The target was a class I SAM-dependent methyltransferase from Alphaproteobacteria: MADWQRQVWDDITALEGVLPPEGGSVLVIGGGLPAEFSDDVHVAWRAWGAPMGDEAGFDRIVVLAGGDAIVDFALMLTQMWRLLRPDGLLVVVAARPSPFGMRRSVWWRGWPLTAWKRWLRAANWLIADTYTVGFCARWARLVPWGGPVRVIVAQKRVGGTKVLAHQNGRVVAKPVGIPV

The starting design was a 64-residue minibinder: MDKEELRKLLKEAKEIAKKFKDEEVKKQLLEILEEYEKHVNEPEEREEAYDFVMEVVAYAKENA

The two are predicted to dock like this:
């Protein structure tokens, strides 16, 4: 059981530019994965639904949608927007839906990509890239999430002008040629 | 994946889901299937939707 969760986290750590820089700060919301960061990274941990506190200006906010039931994504995404520094990244880690995981807390957090896109857009997030990790049909029966894990990377939408000097914002160009 | 074929599969999966006894499971299955159905015109979602439909069918066979 822990082995698949570790592998998923390892896959996420291999994504270029996704984790906080050395000496940076991260807000982790939720659970269900063994998230680990460098010793010099400041980490604030929050359960899903817990008060966000007064700390702000995080370099990354990592949402781990594997654990307790998640409600009111729109409100939470709006609150996260305020806590992230302008050039920071939001990283949403969530399984796609699967009936095999339905009686587990992960099932309540497994939502179609279109739902996540709709929620993120409504809360003024720009989706920079998406990834699939842990991709294996065999995993559907072994993981509480019921299938491959989706990683969605988003930037703050600030006014109508893009910030041109982002060194941290460009995670690997997404595949070209996704059918229209 | 042909969007018309997927639309047909989603409709069939919804009929399967309506027969589930567990009301919480049934509600969640139908909610997810409706979301995929609303966005069947979006090609990037079709593979995920197809996989979900196949899993609904497999789940129903194991719990029949």
């Amino acid at each position: 059981m822990a082995d698949w969760q570790r592998q998923v986290w390892d896959d996420i750590t291999a994504l270029e530019g996704v984790l906080p820089p050395e000496g940076g700060s991260v807000l982790v919301i939720g659970g269900g994965l063994p998230a680990e960061f460098s010793d010099d990274v400041h980490v604030a941990w929050r359960a899903w639904g817990a008060p966000m506190g007064d700390e702000a200006g995080f370099d990354r906010i990592v949402v781990l949608a594997g654990g307790d039931a998640i409600v009111d994504f729109a409100l939470m995404l709006t609150q996260m927007w305020r806590l992230l520094r302008p050039d920071g990244l939001l990283v949403v880690v969530a399984a796609r839906p699967s009936p095999f995981g339905m009686r587990r807390s992960v099932w309540w957090r497994g939502w179609p990509l279109t739902a996540w896109k709709r929620w993120l857009r409504a809360a003024n997030w720009l989706i920079a890239d998406t990834y699939t990790v842990g991709f294996c049909a065999r995993w559907a029966r072994l993981v509480p999430w019921g299938g491959p894990v989706r990683v969605i990377v988003a930037q703050k939408r600030v006014g109508g002008t893009k910030v041109l000097a982002h060194q941290n914002g460009r995670v690997v160009a997404k595949p070209v040629g996704i059918p229209v | 994946m042909d969007k018309e074929e997927l639309r047909k599969l989603l409709k069939e999966a919804k009929e399967i889901a309506k027969k589930f006894k567990d009301e919480e499971v049934k509600k969640q299955l139908l909610e997810i299937l409706e979301e995929y159905e609303k966005h069947v015109n979006e090609p990037e979602e079709r593979e995920e939707a197809y996989d979900f439909v196949m899993e609904v069918v497999a789940y129903a066979k194991e719990n029949a």

The site on the target combined a largely nonpolar surface, formed by P97, P99, F100, M102 and P112, with the hydroxyls of S98 and T114 and the basic residues R96, R103, K117, R118 and R150. The binder covered it with its second and third helices. All structures and outcomes described here were computed, and none was measured experimentally. Each trial mutated the best design so far, called the template, and was judged against it. Residues cited with numbers up to 64 belong to the binder, and all others to the target.

In trial 1, variant E31N/I32Q/E35Q behaved in the prediction as a binder roughly equivalent to the template. Position 31 had no stable contact in either form, and Q32 lay against target P97 and P112 as the isoleucine had. Q35 gave up the glutamate's packing on P112, hydrogen bond to T114 and salt bridge with R118. Those interactions were apparently worth little, or were offset by a new hydrogen bond from binder E45 to T114. The template was retained.

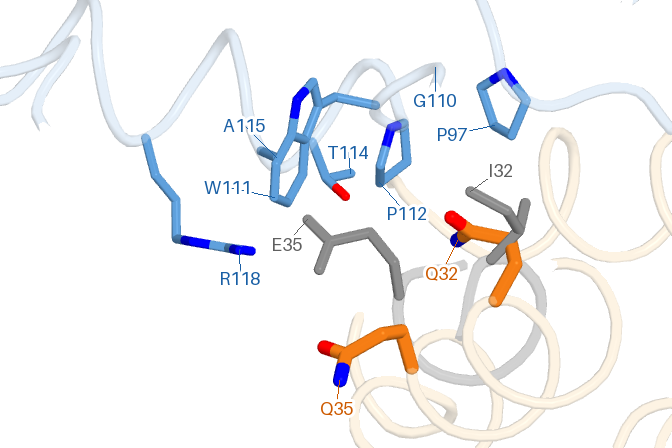
I32Q and E35Q near target P97, P112, T114 and R118, with old side chains gray, new ones orange and target residues blue. In every panel, a dashed line is a polar contact in that particular model; the text counts only contacts that most of the models share.

When trial 2 introduced V56Y, the model showed looser binding, and the mutation was dropped. V56, on helix 3, had only grazed target P99. There may have been too little room for an aromatic ring, but the variant could not be placed reliably enough to tell.

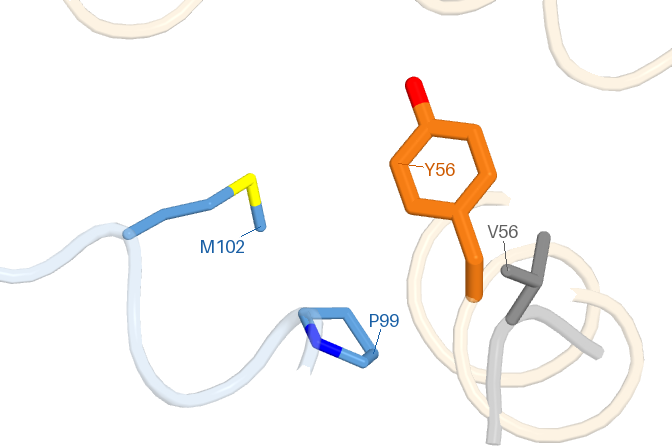
V56Y beside target P99 and M102.

In trial 3, E35A, E55I and V56A produced looser predicted binding than the template, with no dependable binding geometry, and were discarded. Alanine could not reproduce the polar contacts of E35, nor isoleucine the hydrogen bond from E55 to target S98. Since the E35 contacts had been expendable in trial 1, suspicion fell on positions 55 and 56, though neither change was isolated.

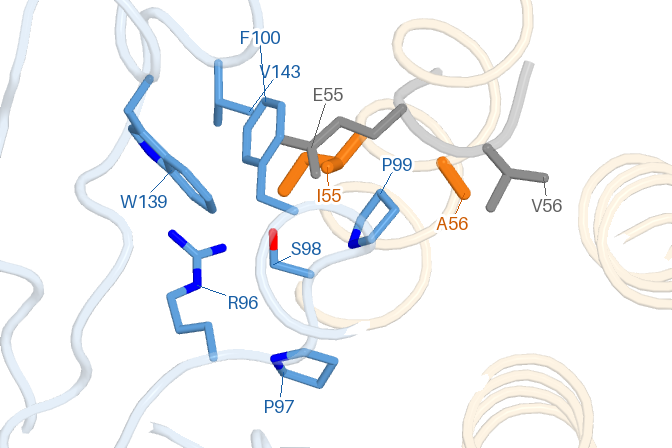
E55I and V56A with target R96, S98, P99 and F100.

Variant E35D/E55Y, in trial 4, was modelled as a compromised binder and set aside. It shortened the acid that had reached target T114 and R118, and put a bulky ring where E55 had met S98 and P99. Its position on the target was uncertain, leaving the cause unresolved.

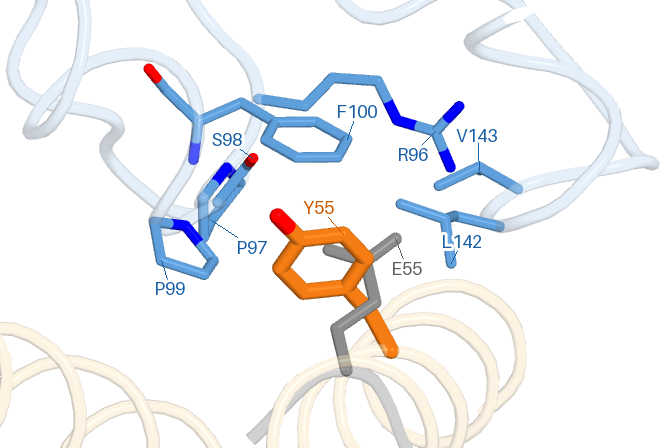
E55Y alongside target residues R96 to F100.

With Y36Q in trial 5, the prediction was again for looser binding, and the template stood. Y36, on helix 2, had rested on target P112, whereas the variant had no well-defined complex. Aromatic faces associate favorably with proline rings, and a flexible amide was probably a poor substitute.

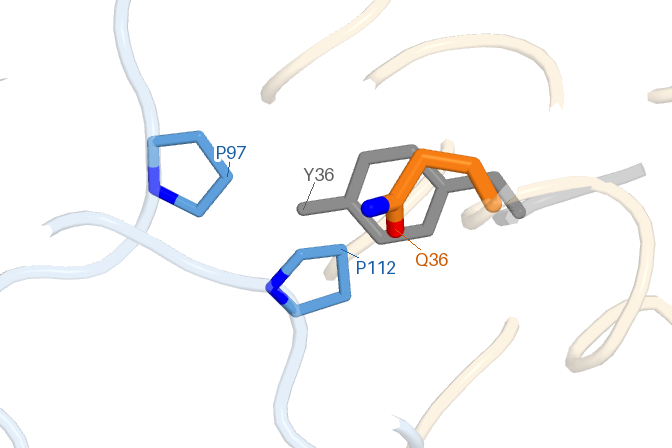
Y36Q, laid onto the template's pose, near target P97 and P112.

In trial 6, Q28H, E35Y and E55D produced tighter computed binding, and this variant became the template. Where Q28 had touched target M102, H28 lay against W108 and R109 and hydrogen-bonded to the G110 backbone. Y35 packed against P112 and A115 and formed hydrogen bonds with T114, R118 and the A115 backbone, in place of an acid that had paired with R118. D55 exchanged the hydrogen bond to S98 for a salt bridge with R96 and touched F100 as well as P99. Elsewhere, binder E45 gained a hydrogen bond to T114, and L29 left M102. Each mutation offered a plausible benefit, but their shares could not be separated.

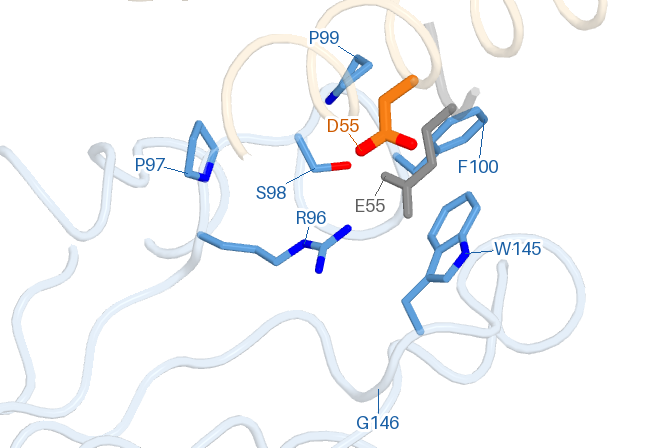
E55D with target R96, S98, P99 and F100.

Variant H28F, in trial 7, was predicted to bind about as well as the template and was not adopted. The phenyl ring gave up target W108 and the G110 hydrogen bond, kept R109, and settled against P97, S98 and M102. The new packing appeared to repay what was lost, and little more.

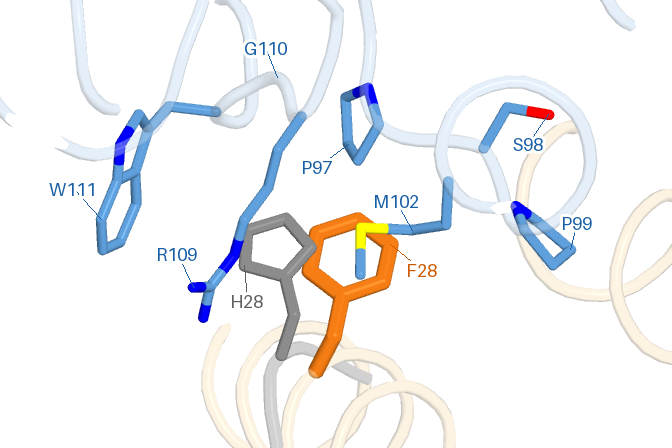
H28F among target P97, M102, R109 and G110.

Introducing E45Q and V56W in trial 8 led to looser modelled binding, so neither was kept. Q45 preserved the contacts with target T114 but, being neutral, lost the salt bridge that E45 made with R118. W56 packed against P99, while binder Y59 lost P99 and A58 lost F100. Either the missing charge or crowding by the indole could have been responsible, the latter in keeping with V56Y.

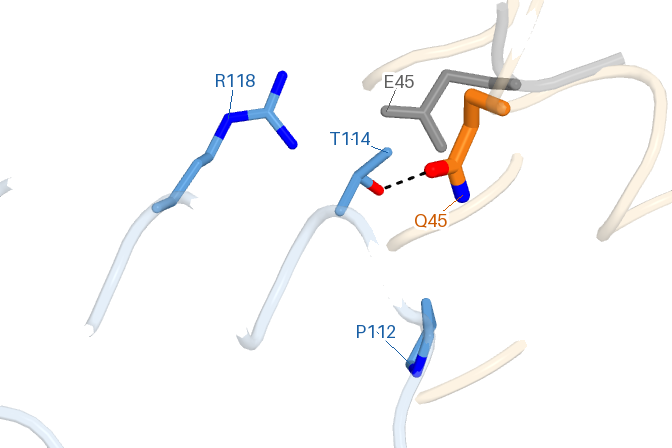
E45Q near target P112, T114 and R118.

In trial 9, H28F with E48D produced tighter predicted binding, and both entered the template. F28 again traded the histidine's contacts with target W108 and G110 for P97, S98 and M102. D48 held the salt bridge with R150 but relinquished the glutamate's packing on P112 and L113 and its hydrogen bond to the L113 backbone. Because H28F alone had been neutral, the gain pointed to E48D, at least in the presence of F28. Its own contacts did not explain this, although binder H39 gained a hydrogen bond to R118 and F52 reached S98.

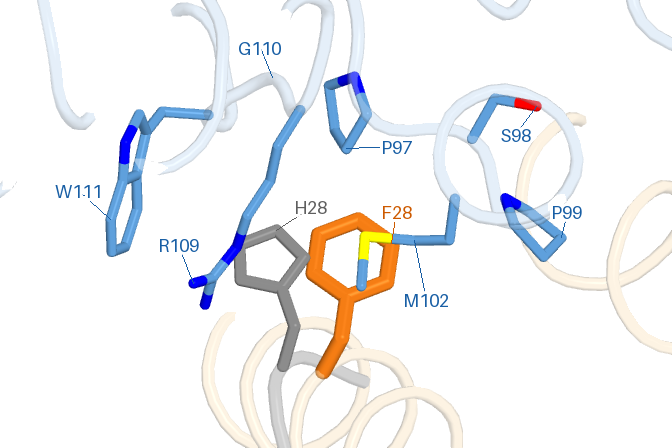
H28F with target P97, S98, M102 and R109.

Variant E45D, in trial 10, behaved in the model as a greatly improved binder and became the template. E45 had packed against target T114 and hydrogen-bonded to it. The aspartate kept both interactions and added hydrogen bonds to the backbone of L113 and T114. These residues begin a helix, where exposed amide groups welcome a carboxylate. Removing one methylene probably positioned the same charge to cap that helix.

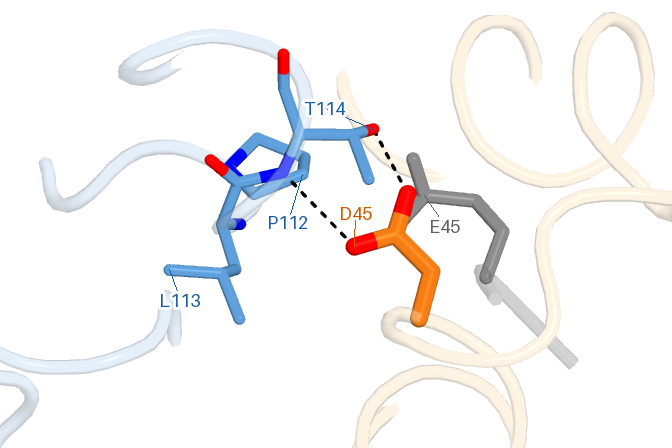
E45D beside target P112, L113 and T114.

When H39D and Y59M were introduced in trial 11, computed binding became much looser, and the pair was rejected. Position 39 remained at the margin of the interface near target R118, and M59 kept the tyrosine's contacts with P99 and F100 while adding R103. The conspicuous loss was at binder Y35, whose hydrogen bonds to T114, A115 and R118 disappeared. The damage may thus have been indirect, and could not be assigned to either mutation alone.

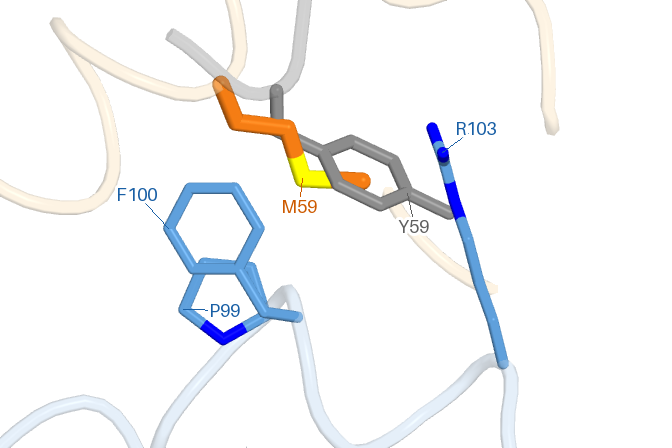
Y59M with target P99, F100 and R103.

In trial 12, D2S produced predicted binding about equivalent to the template's and was not carried forward. Neither residue at this loop position near the N terminus engaged the target steadily. Binder E31 lost its contact with W111 at no evident cost.

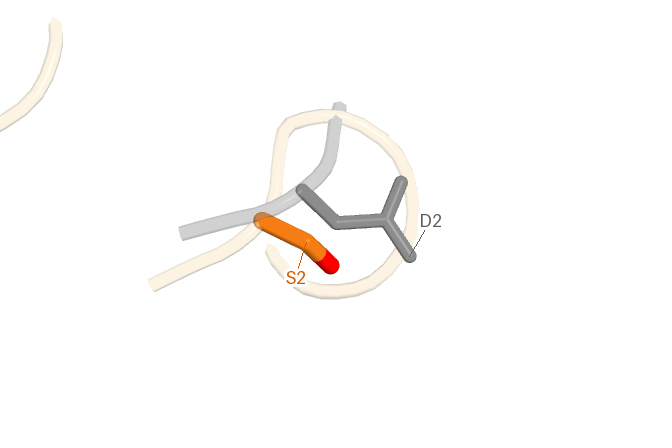
D2S, with no target residue close enough to be drawn.

Variant Y36P/D55F, in trial 13, was modelled as a severely compromised binder and discarded. No reliable complex emerged. Proline removed the ring that had covered target P112 and was likely to distort helix 2, while phenylalanine could not replace the polar bonds from D55 to R96 and S98. Either change might have sufficed.

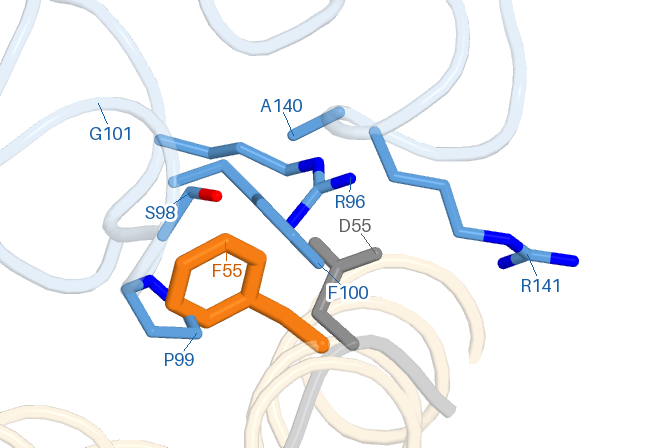
D55F, laid onto the template's pose, near target R96, S98, P99 and F100.

With F28Y and Y36A in trial 14, much looser binding was predicted, and the template stayed. The first mutation added a hydroxyl to the ring lying against target P97, S98, M102 and R109, and the second removed the ring on P112. The variant's placement was too doubtful to interpret, but the earlier Y36Q result made the loss of Y36 a reasonable suspect.

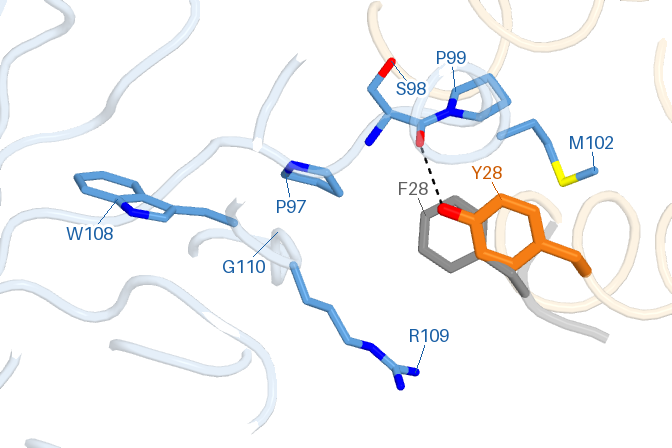
F28Y among target P97, S98, M102 and R109.

In trial 15, D45E and D55S produced much looser computed binding than the template and were rejected. E45 lost the hydrogen bonds to the target backbone at L113 and T114. S55 retained only P99, giving up R96, S98 and F100. Reversing the large gain of trial 10 could itself have explained the result, so the cost of the serine remained uncertain.

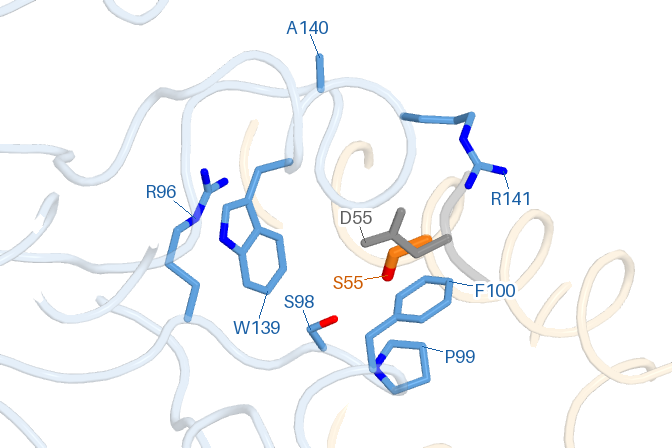
D55S with target R96, S98, P99 and F100.

Variant D45E/D55T, in trial 16, was likewise predicted to be a severely compromised binder and was not kept. E45 again lost the backbone hydrogen bonds, and a recovered salt bridge with target R118 did not rescue the variant. T55 kept P99 and F100 and hydrogen-bonded to W145, but lost R96 and S98, while binder F52 withdrew from S98 and P99. Here too the reversion at 45 obscured the effect at 55.

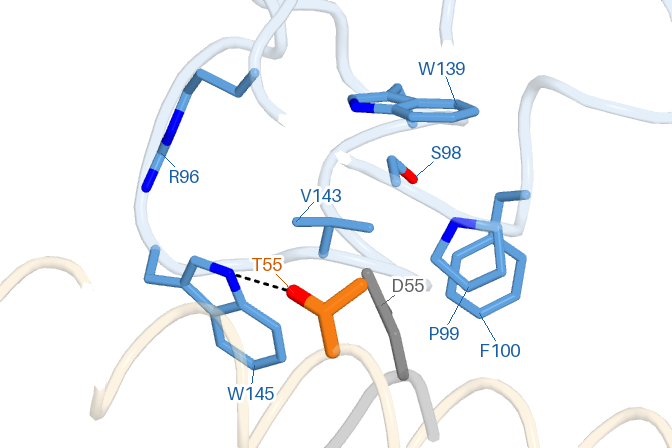
D55T with target R96, P99, F100 and W145.

The best design overall was that of trial 10: MDKEELRKLLKEAKEIAKKFKDEEVKKFLLEILEYYEKHVNEPEDREDAYDFVMDVVAYAKENA

It differed from the start by Q28F, E35Y, E45D, E48D and E55D, and was predicted to bind far better, through a confidently modelled interface.

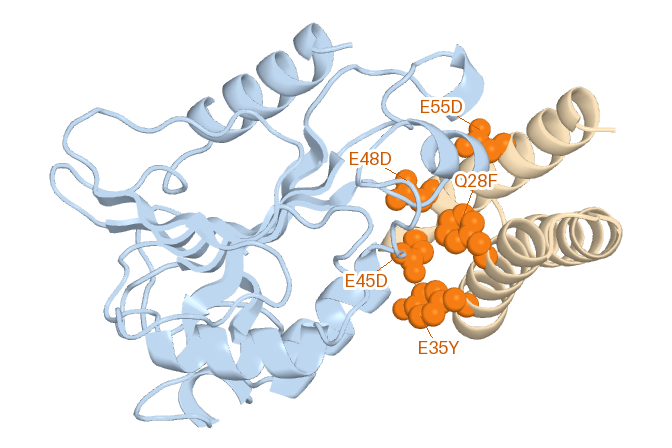
The final complex, with the target pale blue, the binder pale orange and the side chains that differ from the start as orange spheres.

Against this target, the predictions favored short acids along helix 3. The clearest case was D45, which bound the target backbone at L113 and T114 as glutamate did not. D48, paired with R150, was preferred to glutamate alongside F28. D55 engaged R96 and S98, although its contribution was never isolated.

The favored design also laid aromatic rings over the target's prolines: F28 and F52 at P97, Y35 and Y36 at P112, and Y59 at P99 and the neighboring F100. The evidence was most direct for Y36. Y35 added hydrogen bonds around T114 and R118, and at position 28 histidine served about as well as phenylalanine when the two were compared alone. The predictions argued against replacing Y36, lengthening D45 or putting a large aromatic residue at 56, and, less certainly, against removing the charge at 55 or disturbing the hydrogen bonds of Y35.